The binder covers a surface of the iron-sulfur cluster insertion protein ErpA where a helix bearing basic side chains lies beside several strands and a short loop. The binder is a helical protein of 70 residues. All structures, contacts and binding outcomes described here are computed predictions, not measurements.

Target sequence: MMAETLTLTESAAKRVAWIAQKQAKPAILRLSVEGGGCSGFQYKFDLAESADGDDSVSETDGVKLVVDPISLDLVSGSVVDFVESLGGAAFKVENPQAAAGCGCGSSFGI

Starting binder: GSSKGKSVKEEHEELKEKLKELMKKLPISSKLYLNADVLIDKMEEEPDNPELISYAEKAIEEIEEELKKS

Here is the predicted structure of the unmutated complex.
């Protein structure tokens, strides 16, 4: 079975590697989707110790992005980027399935 | 100013330590965590920049306020 994967940008991969190094954890970013938020769904990020057997795994510069199968249905084809300024820094998800983006980039609707 | 006996570098170090302690209580998905992480990097790059003190103080207040809500 072929499924679209996600893309982790070089900017995002560098930030994940940096955070993981400071926390002495593997450079594995887990993206999941939860119900709720202003538009019906929310993105959640965390550092994982390992990929689960059913996870979708994408890799950029030695940094893995893992997504569980349920979340993958909602975020496949997305690009995960990291944007920063002194006033704000965030992982940004460019999700082609989203009907409209929330201004903060942390929630979406279909 | 109000901290005549304390240099900008000393204030940077104090604020960075406080930010690092508060960040331990936040998930990495948090905008507050990520903002603090980037801000610490900037403070290390510009240890004599007094403008970063205001940013650090604001970040600390926002994190402390967020932690009170949880």
């Amino acid at each position: 079975m072929m499924a679209e994967t996600l893309t982790l940008t070089e900017s995002a991969a560098k930030r994940v590697a940096w955070i993981a190094q400071k926390q002495a954890k593997p450079a594995i970013l887990r993206l999941s989707v939860e119900g709720g938020g202003c538009s019906g769904f929310q993105y959640k990020f965390d550092l994982a110790e390992s990929a689960d057997g059913d996870d979708s795994v994408s890799e950029t510069d030695g940094v893995k992005l893992v997504v569980d199968p349920i979340s993958l249905d909602l975020v496949s084809g997305s690009v995960v980027d990291f944007v920063e300024s002194l006033g704000g820094a965030a992982f940004k998800v460019e999700n082609p399935q989203a009907a409209a983006g929330c201004g903060c980039g942390s929630s979406f609707g279909i | 100013g109000s901290s005549k006996g304390k240099s900008v570098k000393e204030e940077h170090e104090e604020l960075k330590e406080k930010l690092k302690e508060l960040m331990k209580k936040l998930p990495i998905s948090s905008k507050l965590y990520l903002n603090a992480d980037v801000l610490i990097d900037k403070m290390e790059e510009e240890p004599d920049n007094p403008e970063l003190i205001s940013y650090a103080e604001k970040a600390i207040e926002e994190i402390e306020e967020e932690l009170k809500k949880s």

Each mutant is built on the current lead, initially the starting binder, and its mutations carry forward only if it takes the lead. ErpA residues are marked "target"; all others are the binder's.

## Mutant 1

K31R/L34F/N35R alters the second helix, where L34 sits against target F82, A89, A90 and F91, while K31 and N35 only graze the surface. Set against the current lead, its predicted binding is far inferior. No reliable complex emerges; phenylalanine may be too large for the leucine's site, although its effect is not isolated.

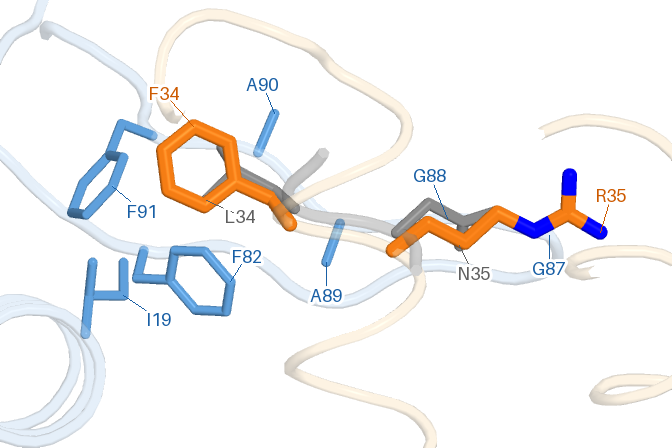
L34F and N35R near target F82, A89 and F91, with old side chains gray, new ones orange and target residues blue. Only one of the repeated predictions is pictured each time, with dashes for its possible hydrogen bonds; the discussion ignores those that don't recur across predictions.

## Mutant 2

D37T/V38I replaces D37, salt-bridged to target R15 and K22, and V38, which touches target F82, E84 and A89. Predicted engagement remains about steady. T37 hydrogen-bonds to target R15 and meets target W18, perhaps offsetting the lost bridges, while I38 keeps only target E84.

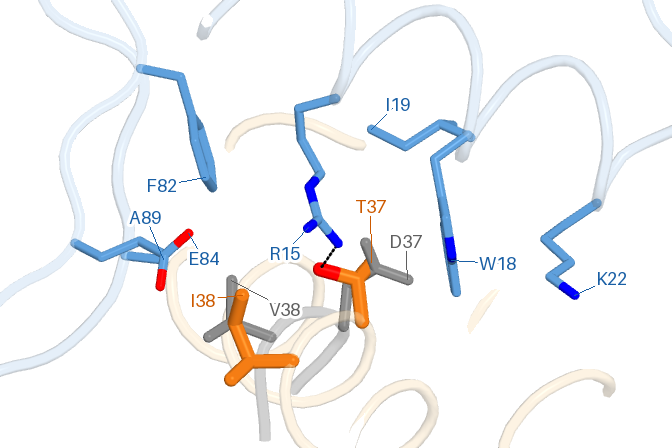
D37T and V38I near target R15, K22, F82 and E84.

## Mutant 3

K31E/N35T changes two residues that skim the target, K31 at target A89 and N35 along target S85 to A89. The prediction is that binding is up, making this the current lead. E31 rests on target A90, and T35 meets target G88 and hydrogen-bonds to the target A89 backbone. That bond plausibly anchors the helix, though either mutation may contribute.

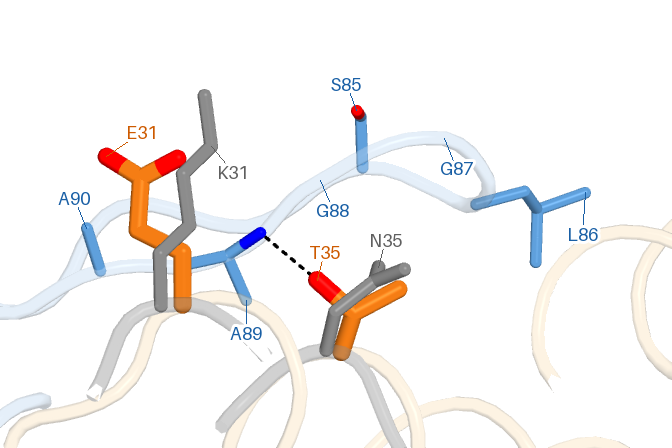
K31E and N35T beside target G88, A89 and A90.

## Mutant 4

In S29G/K42Y/E62R, the outgoing S29 touches target F45, K42 touches target L86, and E62 has no stable partner. The consequence for modelled complex formation is a gain, and all three mutations carry forward. Y42 keeps target L86 and hydrogen-bonds to target E84, while R62 bonds to the target G87 backbone. These additions may outweigh the lighter contact at G29.

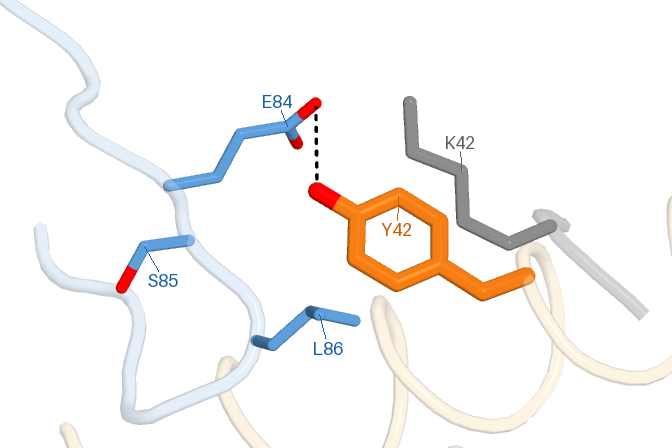
K42Y beside target E84, S85 and L86.

## Mutant 5

T35V/L39T replaces the threonine bonded to target A89 and a leucine that brushes target L86. Predicted binding suffers. V35 still fits against target G88 and A89 but lacks the hydroxyl for the backbone bond, and T39 makes no lasting contact. Either loss could be responsible.

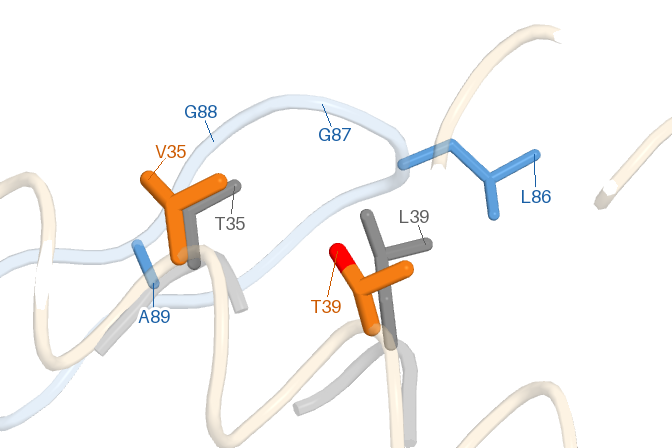
T35V and L39T along target L86 to A89.

## Mutant 6

L34F/D41F/Y55W changes L34 in its hydrophobic site, D41, bonded to target R15 and W18, and Y55, resting on target L86. Computed binding gets much worse. No credible bound arrangement is found, as with the earlier L34F mutant, which suggests crowding; losing the D41 salt bridge may also matter.

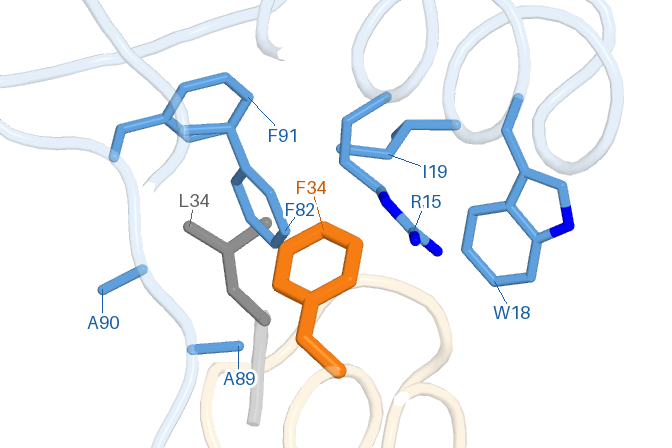
L34F among target F82, A89, A90 and F91.

## Mutant 7

I28Y/L39M alters a loop isoleucine lying on target Q23 and L47, and the leucine near target L86. Compared with the current lead, modelled binding is markedly inferior. Y28 additionally reaches target I19 and K25, and M39 settles against target L86, so the contacts do not explain the decline.

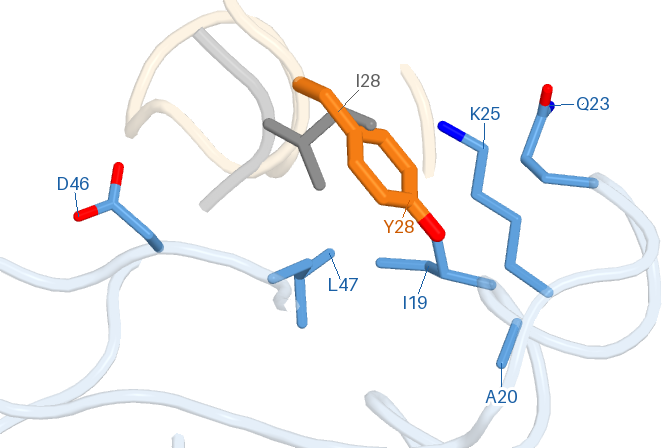
I28Y near target I19, Q23, K25 and L47.

## Mutant 8

P27R replaces a loop proline with no consistent target contact. Engagement is predicted to intensify, and the mutant becomes the current lead. R27 lies along target K44 and D46 and hydrogen-bonds to the target F45 backbone. This grip on the strand apparently outweighs repulsion from the positive target K44.

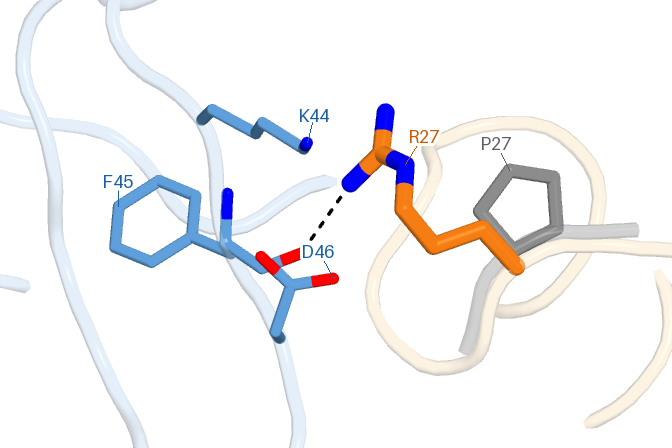
P27R beside target K44, F45 and D46.

## Mutant 9

V38K puts a charge where valine meets target F82, E84 and A89. Predicted binding is sharply down. K38 forms a salt bridge with target E84 but loses the other two partners and approaches target R15. A cation beside that arginine, in a partly hydrophobic site, probably costs more than the bridge returns.

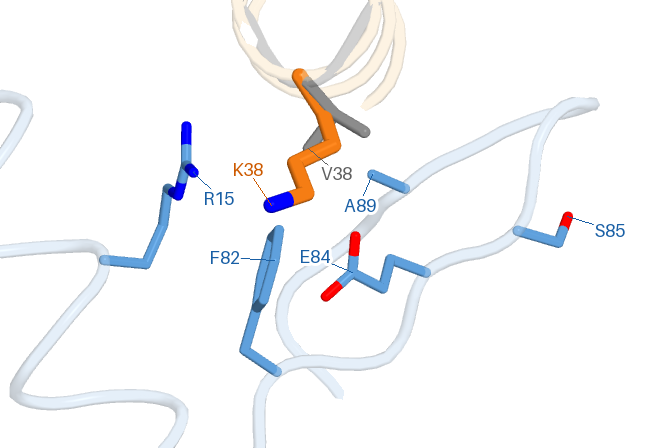
V38K near target R15, F82 and E84.

## Mutant 10

K4S/R27P/Y42K changes the noncontacting K4 and reverts R27 and Y42, which bond to target F45 and E84, respectively. The result for computed complex formation is a large loss. P27 leaves the strand and K42 retains only target L86, so the missing hydrogen bonds are a likely cause.

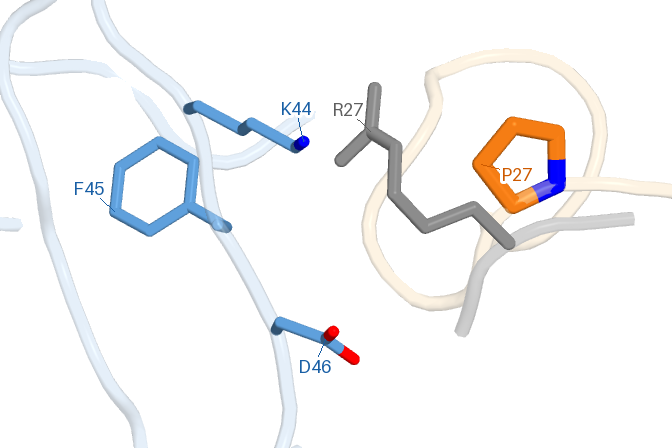
R27P beside target K44, F45 and D46.

## Mutant 11

T35V/D41E alters T35, bonded to target A89, and D41, bonded to target R15 and W18. Binding suffers in the prediction. V35 again forfeits the backbone bond. The longer E41 keeps its bridge to target R15 but loses target W18 and nears the acidic target E84, so both mutations may hurt.

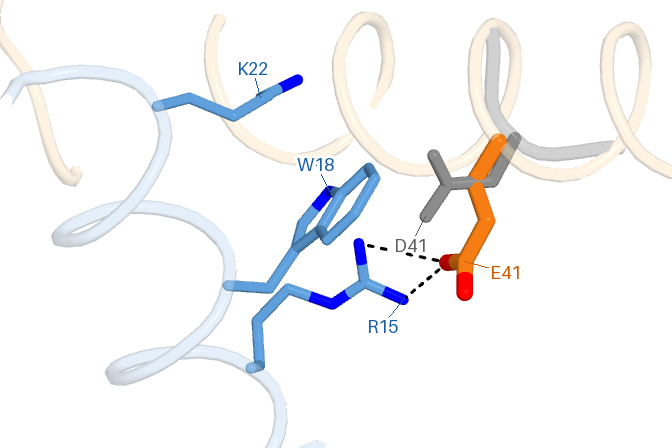
D41E near target R15, W18 and K22.

## Mutant 12

L34Y alone replaces the leucine nestled among target F82, A89, A90 and F91. Modelled binding gets far worse. The binder has no dependable placement, as in both L34F mutants, suggesting that this site cannot accommodate an aromatic ring.

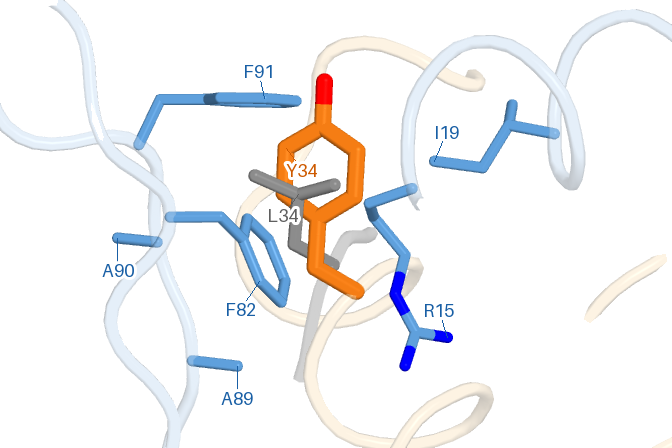
L34Y among target F82, A89, A90 and F91.

## Mutant 13

D37W/Y42A replaces the aspartate paired with target R15 and K22 and the tyrosine spanning target E84 and L86. Against the current lead, predicted binding is greatly inferior. The complex cannot be modelled with confidence. Since an earlier mutant tolerates T37, tryptophan's bulk or the missing tyrosine is a likelier cause than lost charge alone.

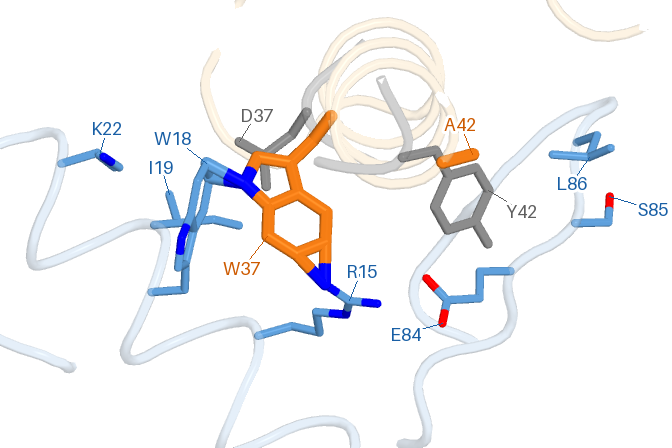
D37W and Y42A near target R15, K22, E84 and L86.

## Mutant 14

S7P/L52I/S70Q changes two loop serines outside the interface and L52, which grazes target L86 from the third helix. Computed engagement intensifies, giving a new lead. I52 and L39 now press on target L86 and Y42 reaches target S85, although R62 loses its backbone bond. A snugger fit around the target loop may account for the gain, but no mutation is isolated.

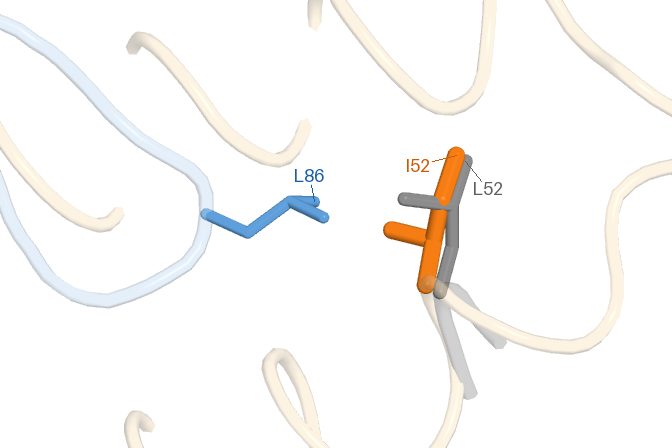
L52I beside target L86.

## Mutant 15

K9R/K18R/E65A alters three helical residues that lack stable target contacts. Predicted binding is essentially flat, and the current lead stands. The replacements also stay clear of the target, which probably explains the result.

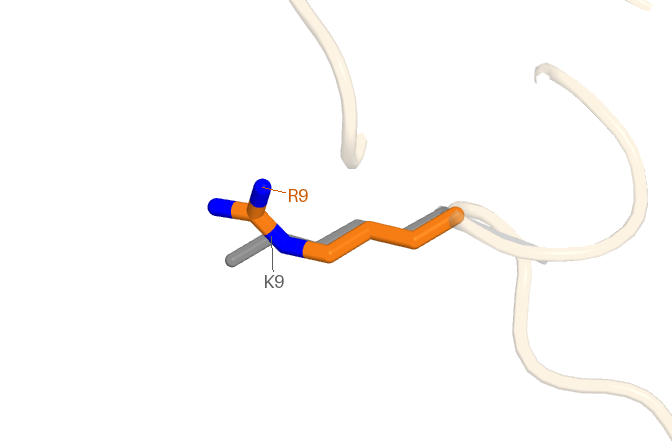
K9R, with no target residue close enough to show.

## Mutant 16

K6L/E57D/K69N changes one loop position and two in the third helix, none regularly touching the target. For modelled complex formation, it makes no appreciable difference. The new residues find no partners either, consistent with tolerant positions outside the interface.

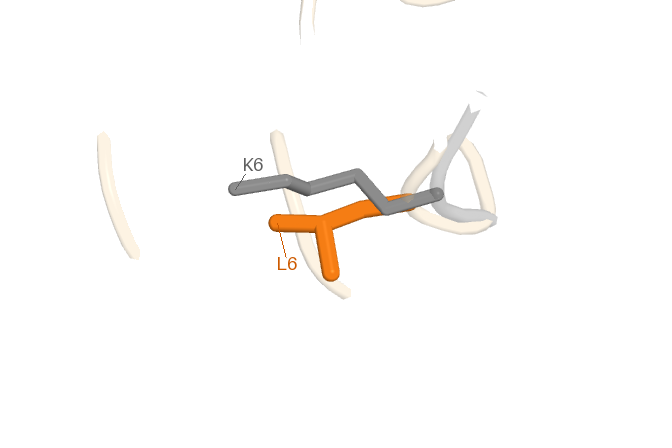
K6L, with no target residue within drawing range.

## Mutant 17

R27E/V38L/R62K alters R27 on target K44 and F45, V38 on target F82, E84 and A89, and R62, which skims target G87. Predicted binding suffers badly. E27 pairs with target K44 but loses the backbone bond, L38 keeps only target E84, and Y42 loses its hydrogen bond. Because I38 sheds the same packing without evident penalty, the lost bonds may matter more.

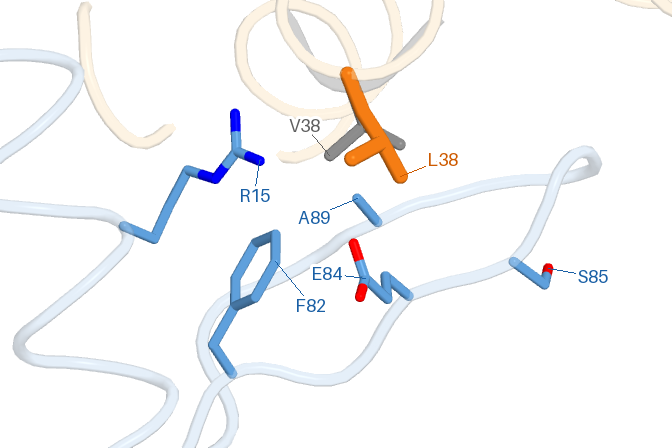
V38L near target F82, E84 and A89.

## Mutant 18

L39I/Y42R/Y55H changes three residues that contact target L86, with Y42 also bonded to target E84. Computed binding gets worse. R42 bridges to target E84 and bonds to the target S85 and L86 backbone, and H55 keeps its partners. However, I39 and I52 no longer hold target L86, and the polar gains may not repay that packing.

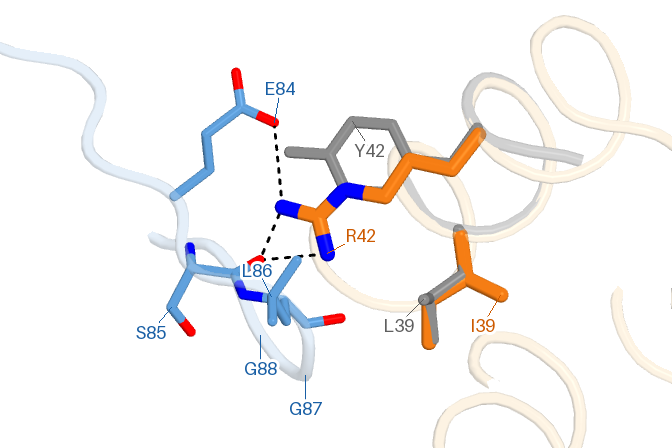
Y42R and L39I along target E84 to G88.

## Overall best design

Mutant 14 is the best design, with predicted binding far better than that of the starting binder. It carries S7P/P27R/S29G/K31E/N35T/K42Y/L52I/E62R/S70Q.

Final binder: GSSKGKPVKEEHEELKEKLKELMKKLRIGSELYLTADVLIDYMEEEPDNPEIISYAEKAIERIEEELKKQ

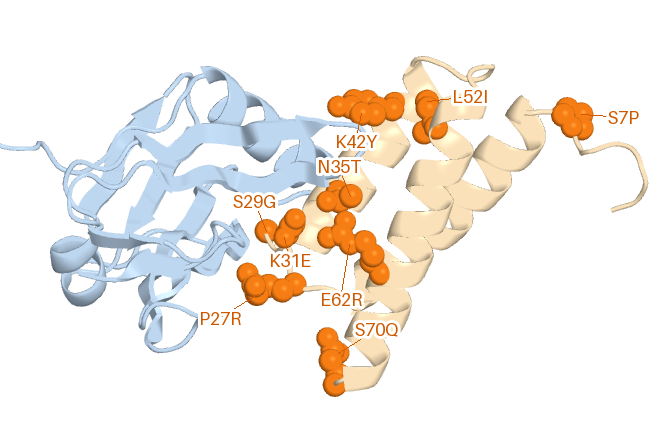
The final complex, with the target pale blue, the binder pale orange and side chains that differ from the start as orange spheres.

The predictions favor an interface built on the binder's second helix, with compact aliphatic L34 and V38 on the patch around target F82 and A89. Beside them, D37 and D41 complement the basic target helix, although threonine appears tolerable at 37. The favored designs also hydrogen-bond to the target backbone through R27 and T35, and to target E84 through Y42, while L39, Y42, I52 and Y55 surround target L86.

The predictions disfavor an aromatic ring at 34 and lysine at 38. Combined mutations also argue, less directly, against aromatics at 28, 37 and 41, valine at 35 and glutamate at 27. A new salt bridge appears to be a poor trade when it costs hydrophobic packing or a backbone hydrogen bond.